The target is a translation elongation factor EFTu-like domain-containing protein from unclassified Archaea.

Target sequence (residues named without a prefix): MGEFLIQSPFADGDEMVLQGIVQSGTVYIGTRLKLIGVEAAVISIEQFNKKISSASQGMNVGLRIKRVKDAEHLSDKIVEF

Starting antibody Fv (heavy chain H: and light chain L:, each numbered sequentially): VH: QVQLQQSRAELARPGASVKMSCKASGYTYRFTDMQWVKQRPGQALEWIGYIFPGNGYAKNNQKFKDKATLTADKSSSTAYMQLSSLTSDDSAVYYCARPGGEKEYWGQGTTLTVSS VL: DIVLTQSPAILSVTPGDSVSLSCRASQSINKMLHWYQQRSHESPRLLITYVSDLASGIPSRFSGNGSGTDFTLNINSVETEDFGMYFCQQDYYGRYTFGGGTKLEIK

Backbone model:
């Protein structure tokens, strides 16, 4: 169980990148983020253009997911995973 | 090849404002931030804040919230920092940096001198 | 704010010596500790990220270790190009702070 603070979402076609900071727990590829009204699986974890296998507490990373509706309101929100 | 090219040295009077720039080139990844740091002569680096140039989302270190304003122009791949109400304490070299990836990149620095 | 305290402030050595530089954090920062070199009149250069991961293009004579609050940068067999300032930096929870630096100088 963990939490992720979203700094800023970025659309990228039918995917998006959630830039943010791991508040607790560890994010892996396949981790499910509990967004408002939906779950989304992490496709990749990115630092700039570099892909990494996991992100631990305190790390600033981009989480790539399938694009979700109304994502612009996610800035500054904490989501559970 | 990645480059962060910063604007030329500035000379300003107390009370004025200056706006300096950091132009990124050599990469297309747009989902990351640009960091700004200050270094006074012989002193440690101080973190000013960051901006996501792709959408303009920015946060300042609380120490700099009334001093520095971070903006960006997505079409030119340029980040800007405006420093207001200048005092002699603002005399420093200012760096931009793009974190992440295999290698972290730093601009060459912009020297600001504030003198009466 | 997380304070990073570096010691010693100045380290005087002869080329070929092996040295260790210390950085202590005021609270646990997990592995979010990075090391930079700064030569006179130059931008900072990343040496080590996440405590022990060597940055691209950095010679293997540089290494890092530590965890939590106590971190070390090691330079095995100092070369003349290694003289200059060394800073630790943390970005735990996305907020940067920097140590005061260690000056590595020729004896």

All structures and binding outcomes here are computed predictions, not laboratory measurements.

Round 1. Do H:Y50R, H:F52Y, H:N55Y and L:Y92W sacrifice predicted binding strength? In the starting design, our first template, H:Tyr50, H:Asn55 and L:Tyr92 hydrogen-bond to Gln7, Ser8 and Gln57 respectively, while H:Phe52 covers Gln7, Ser8, Phe10 and Gln19.

Result: Yes, predicted strength drops. H:Tyr52 bonds to Gln7 and Asn60, but the other replacements give up their hydrogen bonds, which may outweigh that gain.

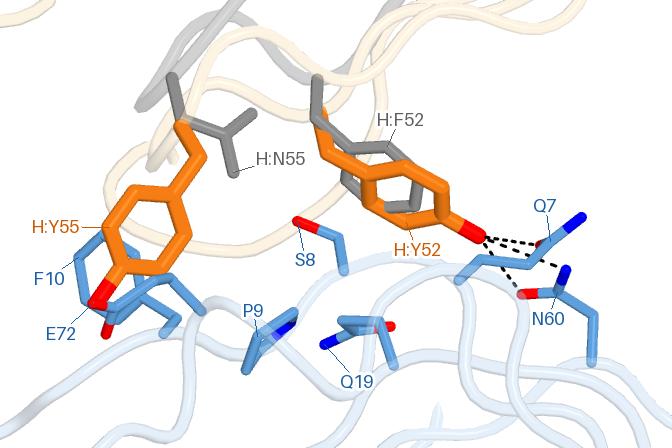
H:F52Y and H:N55Y near Gln7, Pro9 and Asn60, with old side chains gray, new ones orange and target residues blue. Dashes in these pictures mark polar contacts in a single prediction; the description keeps to bonds found in a majority of the models.

Round 2. Are H:D33G and L:Y93E bad news for modelled binding? H:Asp33 has no steady contact, whereas L:Tyr93 packs against and bonds to Gln23, Gln57 and Gly58.

Result: Yes, the prediction is far worse. The binder shifts, and L:Glu93 trades Gln57 and Gly58 for Ile78. That patch probably needs a broad ring.

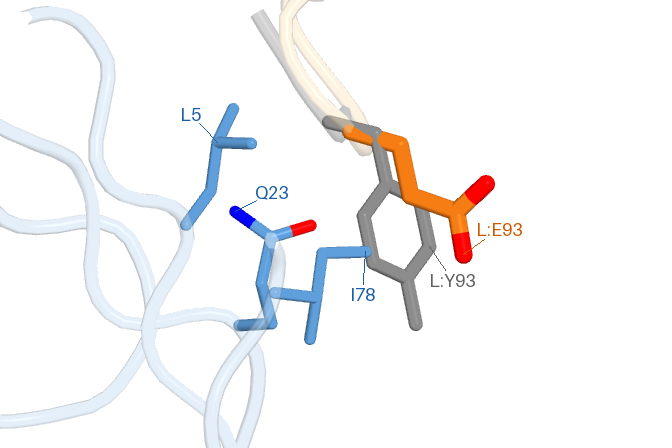
L:Y93E near Leu5, Gln23 and Ile78, with the old binder laid onto the new pose.

Round 3. Do H:R30F and L:D91Y bring stronger predicted binding than the template's? H:Arg30 bonds to the Ala11 backbone, and L:Asp91 grazes Gly58.

Result: No, predicted binding weakens greatly. H:Phe30 only brushes Phe10, and L:Tyr91 rests on Asn60. Neighboring heavy-chain contacts fade, so a ring may fit poorly at one or both sites.

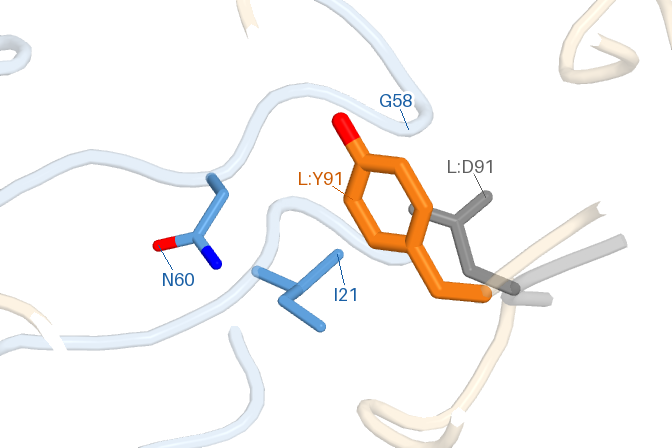
L:D91Y near Ile21, Gly58 and Asn60, with the old binder laid onto the new pose.

Round 4. Could L:K31L and L:M32T boost computed affinity? L:Lys31 skims Ser56 and Met59, while L:Met32 lies against Gly58 and Met59.

Result: No, computed affinity falls. L:Leu31 finds no steady partner, and L:Thr32 keeps only Met59, perhaps being too short to reach Gly58.

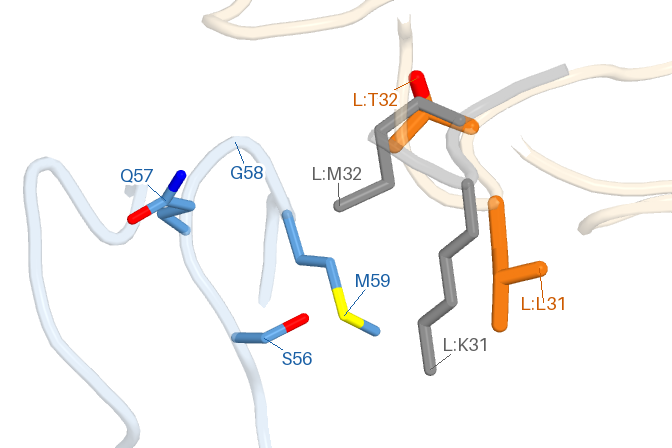
L:M32T and L:K31L near Ser56, Gly58 and Met59.

Round 5. Do H:Y29V, H:E102D, L:M32I and L:Y93T help or harm predicted binding? H:Tyr29 engages Glu46, Phe48 and Asn49, H:Glu102 grazes Lys50, and both light-chain residues cover Gly58.

Result: They harm it greatly. No reliable pose emerges, so contacts cannot explain the loss.

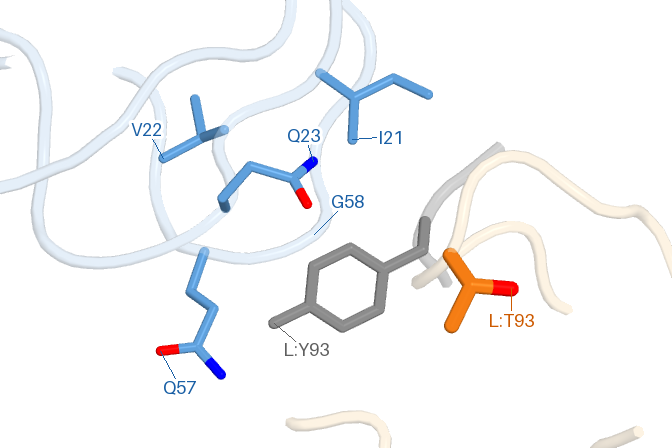
L:Y93T near Gln23, Gln57 and Gly58, with the variant laid onto the earlier pose.

Round 6. Do H:E102P and L:Y93F sacrifice modelled strength? H:Glu102 just reaches Lys50, and the L:Tyr93 side chain bonds to Gln57 and the Gln23 backbone.

Result: Yes, modelled strength falls sharply. L:Phe93 loses those bonds but keeps its packing, while H:Pro102 has no steady contact. Proline may constrain its loop unfavorably, though neither change is isolated.

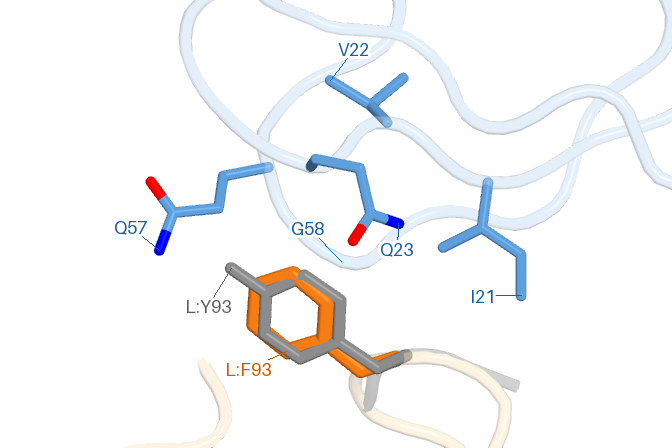
L:Y93F beside Gln23, Gln57 and Gly58.

Round 7. Are H:Y29K, H:F31Y, H:G100Y and L:Y93F bad news for predicted binding? H:Tyr29 and H:Gly100 touch Phe48, H:Phe31 sits on Phe10, Asp12 and Val17, and L:Tyr93 covers Gln23, Gln57 and Gly58.

Result: Yes, the prediction worsens. H:Lys29 and H:Tyr31 both engage Glu46, but H:Tyr27, H:Thr32 and H:Arg98 leave Phe48, possibly a greater cost.

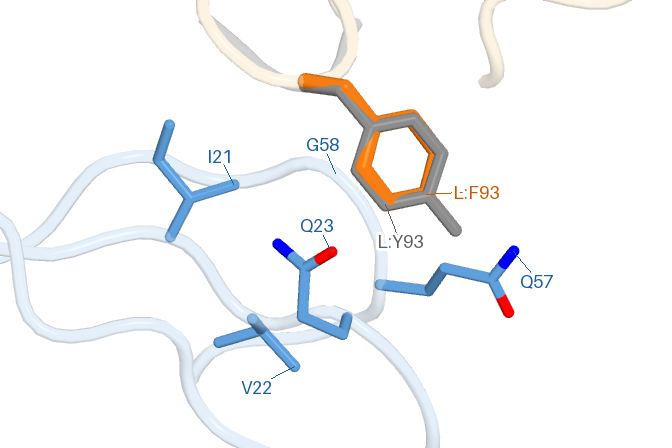
L:Y93F with Ile21, Gln23 and Gly58.

Round 8. Do H:F52Y and L:Y93F bring stronger computed binding? H:Phe52 rests on Gln7, Ser8, Phe10 and Gln19, and L:Tyr93 on Gln23, Gln57 and Gly58.

Result: Yes, computed binding strengthens, and this becomes the template. H:Tyr52 keeps its packing and adds a hydrogen bond to Gln7, whose amide suits a hydroxyl partner. L:Phe93 retains its packing and backbone bond to Gly58, suggesting that the ring matters more than the hydroxyl there. Either change could supply the gain.

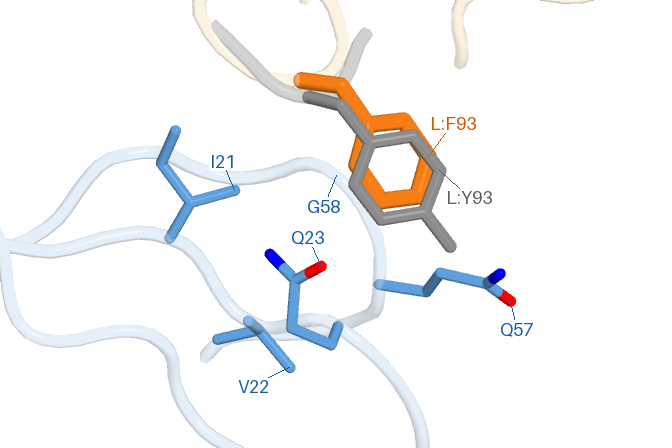
L:Y93F near Gln23, Gln57 and Gly58.

Round 9. Could H:F31Y and L:D91N boost predicted affinity? H:Phe31 contacts Phe10, Asp12 and Val17, and L:Asp91 brushes Gly58.

Result: No, predicted affinity declines. H:Tyr31 now hydrogen-bonds to Asp12, and L:Asn91 still brushes Gly58. These contacts do not explain the decline.

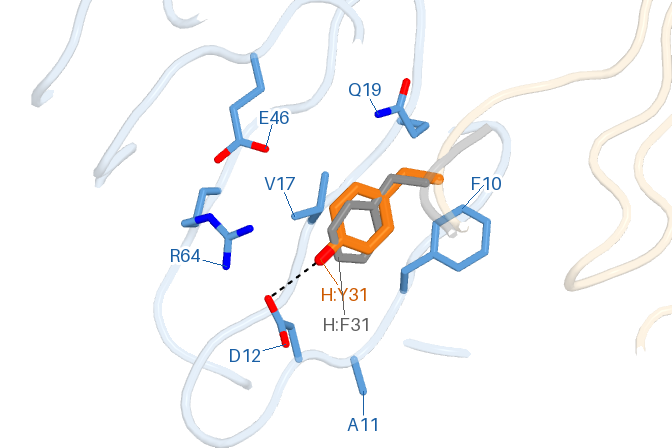
H:F31Y among Phe10, Asp12 and Val17.

Round 10. Do H:Y50W and H:Y57F help or harm modelled binding? H:Tyr50 bonds to Gln7, while H:Tyr57 leans on Gln7 and bonds to Asp76.

Result: They harm it severely, leaving no trustworthy pose. Both hydroxyls are gone, a plausible cause that contacts cannot confirm.

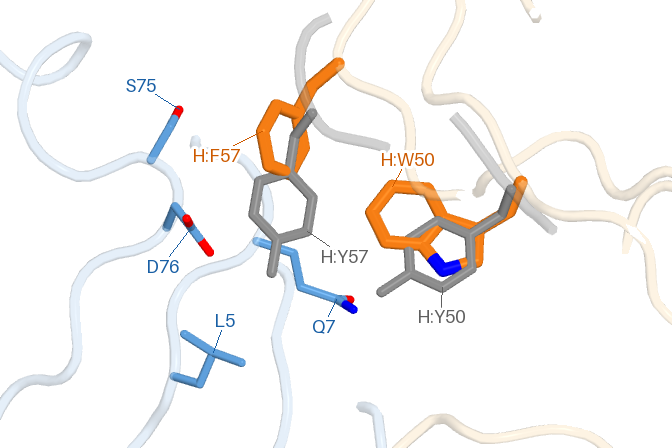
H:Y57F and H:Y50W near Gln7 and Asp76.

Round 11. Do H:F31Y, H:Y57Q, H:P99S and L:Y50H sacrifice computed strength? The old residues' partners include Phe10, Asp76, Phe48 and Gln47, respectively.

Result: Yes, computed strength drops steeply. The binder cannot be placed with confidence, so the cause stays unresolved.

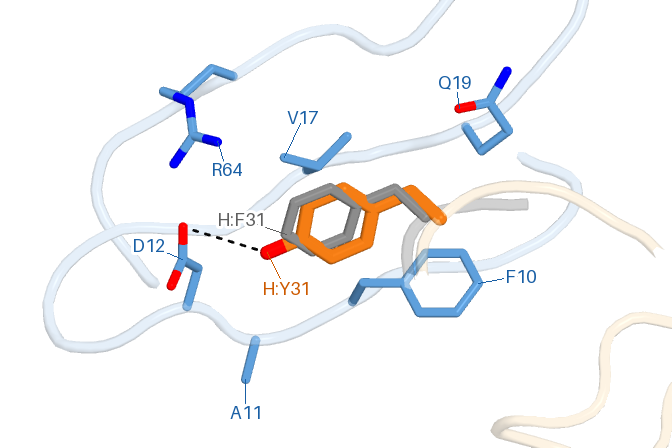
H:F31Y near Phe10, Asp12 and Val17.

Round 12. Are H:Y29T and L:Y92R bad news for predicted binding? H:Tyr29 lies against Phe48 and Asn49, and L:Tyr92 against Gly58.

Result: Yes, the prediction is much worse. The pose moves, H:Thr29 has no steady partner, and L:Arg92 merely skims Glu3 and Ile78. Removing both rings may unseat the binder.

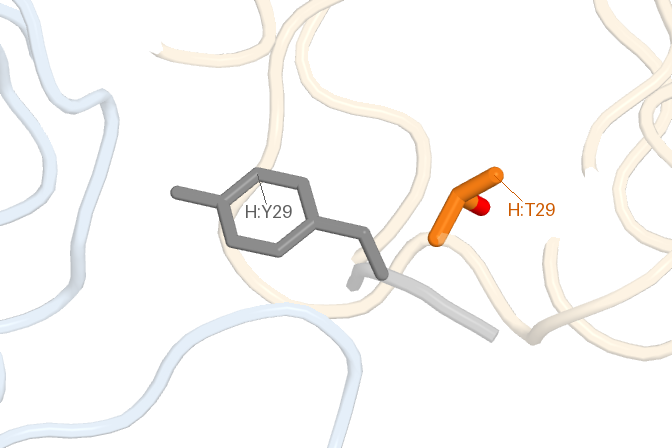
H:Y29T, with the old binder laid onto the new pose and no target residue close enough to draw.

Round 13. Do H:Y57K and L:Y92V bring stronger modelled binding? H:Tyr57 contacts Gln7 and Asp76, and L:Tyr92 covers Gly58.

Result: No, modelled binding is far weaker. H:Lys57 bonds to Ser75 and forms a salt bridge with Asp76 but leaves Gln7, while L:Val92 hardly reaches Gly58. A charge pair seems a poor substitute for the ring's packing.

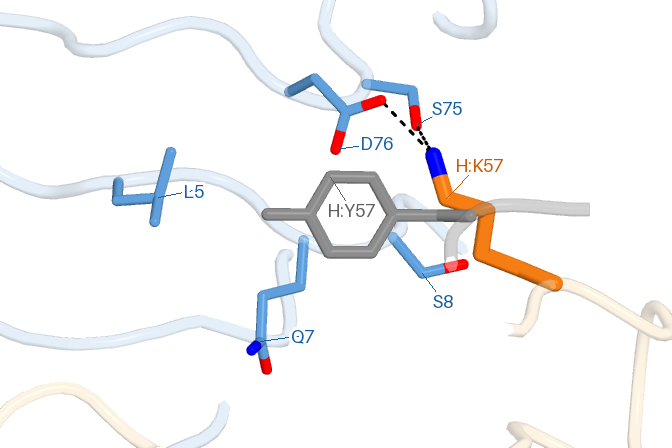
H:Y57K near Gln7, Ser75 and Asp76.

Round 14. Could H:Y29K, H:F31Y, H:D33A and H:G101D boost computed affinity? H:Tyr29 rests on Phe48 and Asn49, and H:Phe31 on Phe10, Asp12 and Val17. H:Asp33 has no steady contact, and H:Gly101 grazes Phe48.

Result: Yes, computed affinity rises, and all four changes join the template. Glu46 receives a salt bridge from H:Lys29 and a hydrogen bond from H:Tyr31, both natural partners for a carboxylate. H:Ala33 stays out of contact, and H:Asp101 brushes Asn49. The same Glu46 pairing appears in the weaker round 7 design, so the accompanying changes probably matter.

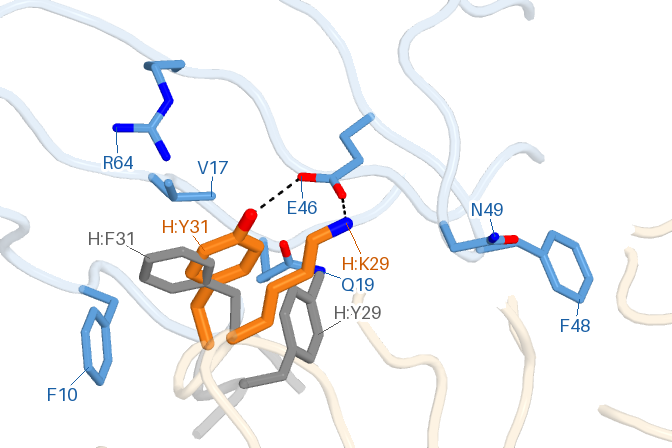
H:F31Y and H:Y29K near Phe10, Gln19 and Glu46.

Round 15. Do H:Y50V and L:T49V help or harm predicted binding? H:Tyr50 packs against and bonds to Gln7, and framework residue L:Thr49 touches Phe48.

Result: They harm it greatly. Neither valine holds a steady contact. Alongside rounds 1 and 10, this suggests that H:Tyr50 supplies the reach and hydroxyl that Gln7 prefers.

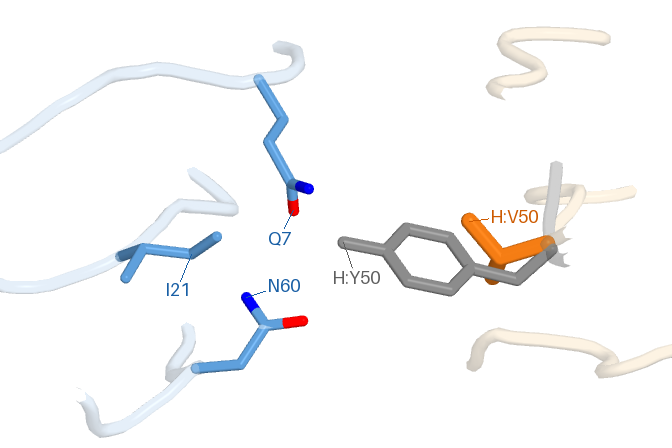
H:Y50V near Gln7, Ile21 and Asn60.

Round 16. Do L:M32Q and L:Y92V sacrifice modelled strength? Both old residues rest on Gly58, and L:Met32 also on Met59.

Result: No, modelled strength improves, giving a new template. L:Gln32 keeps Met59 and bonds to the Gly58 backbone, L:Val92 only skims Gly58, and the L:Gly94 backbone gains a bond to Asn60. Glutamine plausibly combines methionine's reach with a useful polar tip, though its effect is not isolated.

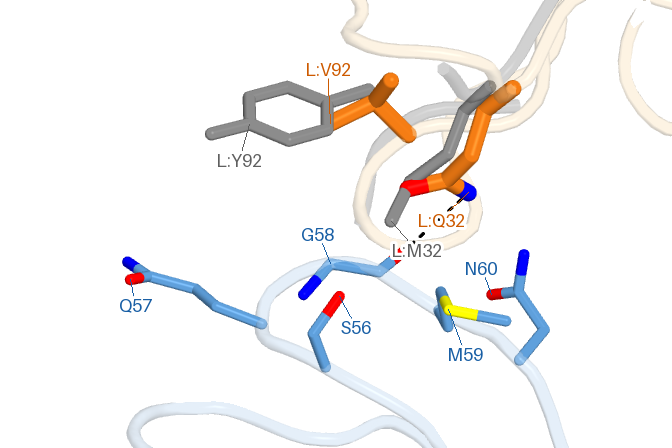
L:M32Q and L:Y92V beside Gly58, Met59 and Asn60.

Round 17. Are H:K29F and L:F93Y bad news for predicted binding? H:Lys29 pairs with Glu46, and L:Phe93 covers Gln23, Gln57 and Gly58.

Result: Yes, the prediction is far worse. H:Phe29 finds no steady partner, and L:Tyr93 bonds to Gln57 but releases Gly58. Losing the salt bridge and the Gly58 backbone bond may both count.

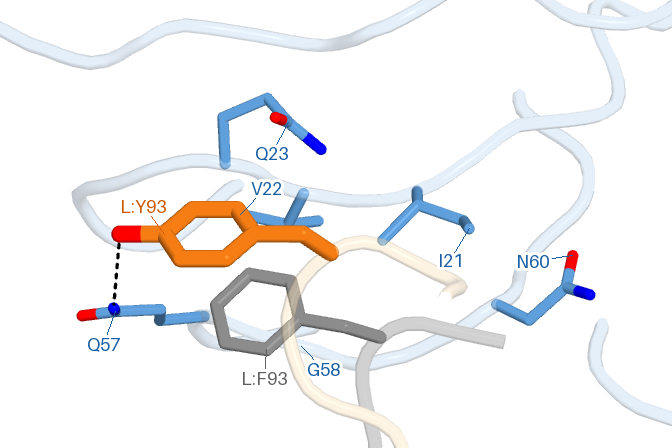
L:F93Y near Gln23, Gln57 and Gly58.

Round 18. Do H:R30T and L:Y50S bring stronger computed binding? H:Arg30 leans on Phe10, and L:Tyr50 engages Gln47, Phe48 and Met59.

Result: No, computed binding roughly matches the template, which stays. H:Thr30 keeps Phe10, while L:Ser50 only brushes Gln47 and Phe48. A new salt bridge between L:Asp53 and Lys50 may offset the losses, which include the H:Lys29 bridge to Glu46.

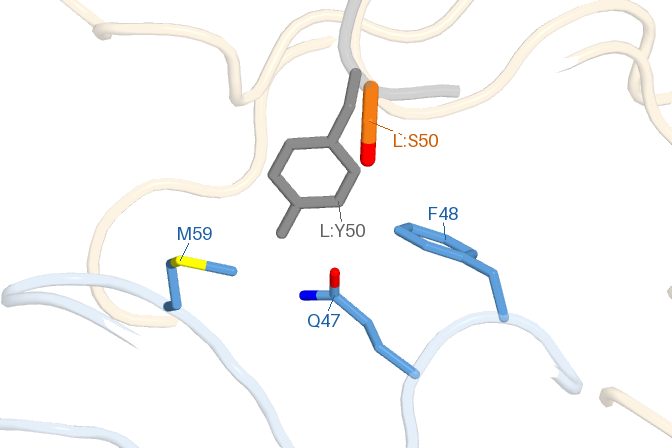
L:Y50S near Gln47, Phe48 and Met59.

The best design is the round 16 template, predicted to bind far better than the start. It carries H:Y29K, H:F31Y, H:D33A, H:F52Y, H:G101D, L:M32Q, L:Y92V and L:Y93F.

Final sequence: VH: QVQLQQSRAELARPGASVKMSCKASGYTKRYTAMQWVKQRPGQALEWIGYIYPGNGYAKNNQKFKDKATLTADKSSSTAYMQLSSLTSDDSAVYYCARPGDEKEYWGQGTTLTVSS VL: DIVLTQSPAILSVTPGDSVSLSCRASQSINKQLHWYQQRSHESPRLLITYVSDLASGIPSRFSGNGSGTDFTLNINSVETEDFGMYFCQQDVFGRYTFGGGTKLEIK

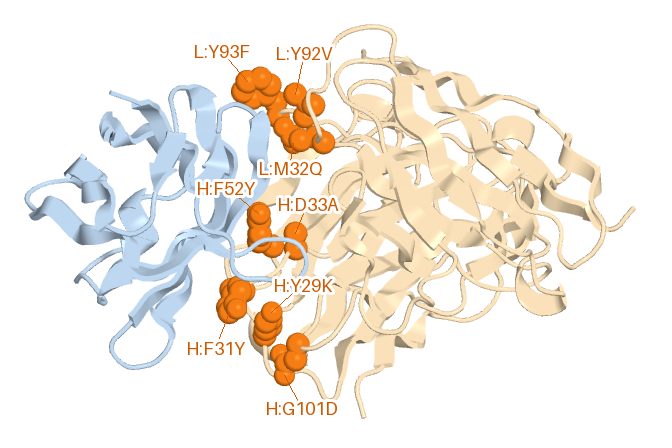
The final complex, with the target pale blue, the binder pale orange and side chains that differ from the start as orange spheres.

For this target, the predictions favor tyrosines at H:50, H:52 and H:57, whose rings surround Gln7 and whose hydroxyls bond to Gln7 or Asp76. They favor H:Tyr31 over Phe10, Val17 and Gln19 when it joins H:Lys29 at Glu46, although that pairing depends on its surroundings. On the light chain, they favor a ring at L:93, with phenylalanine in the best design, and a long polar side chain at L:32 to reach the Gly58 backbone. L:His34, L:Leu46, L:Thr49 and L:Tyr50 surround Phe48, though L:50 can accept serine alongside H:R30T.

Because changes always come in groups, the warnings are inferences. The predictions argue against replacing H:Tyr50 or H:Tyr57, even to gain a salt bridge, and against a small or acidic residue at L:93, a bulky ring at L:91 or proline at H:102.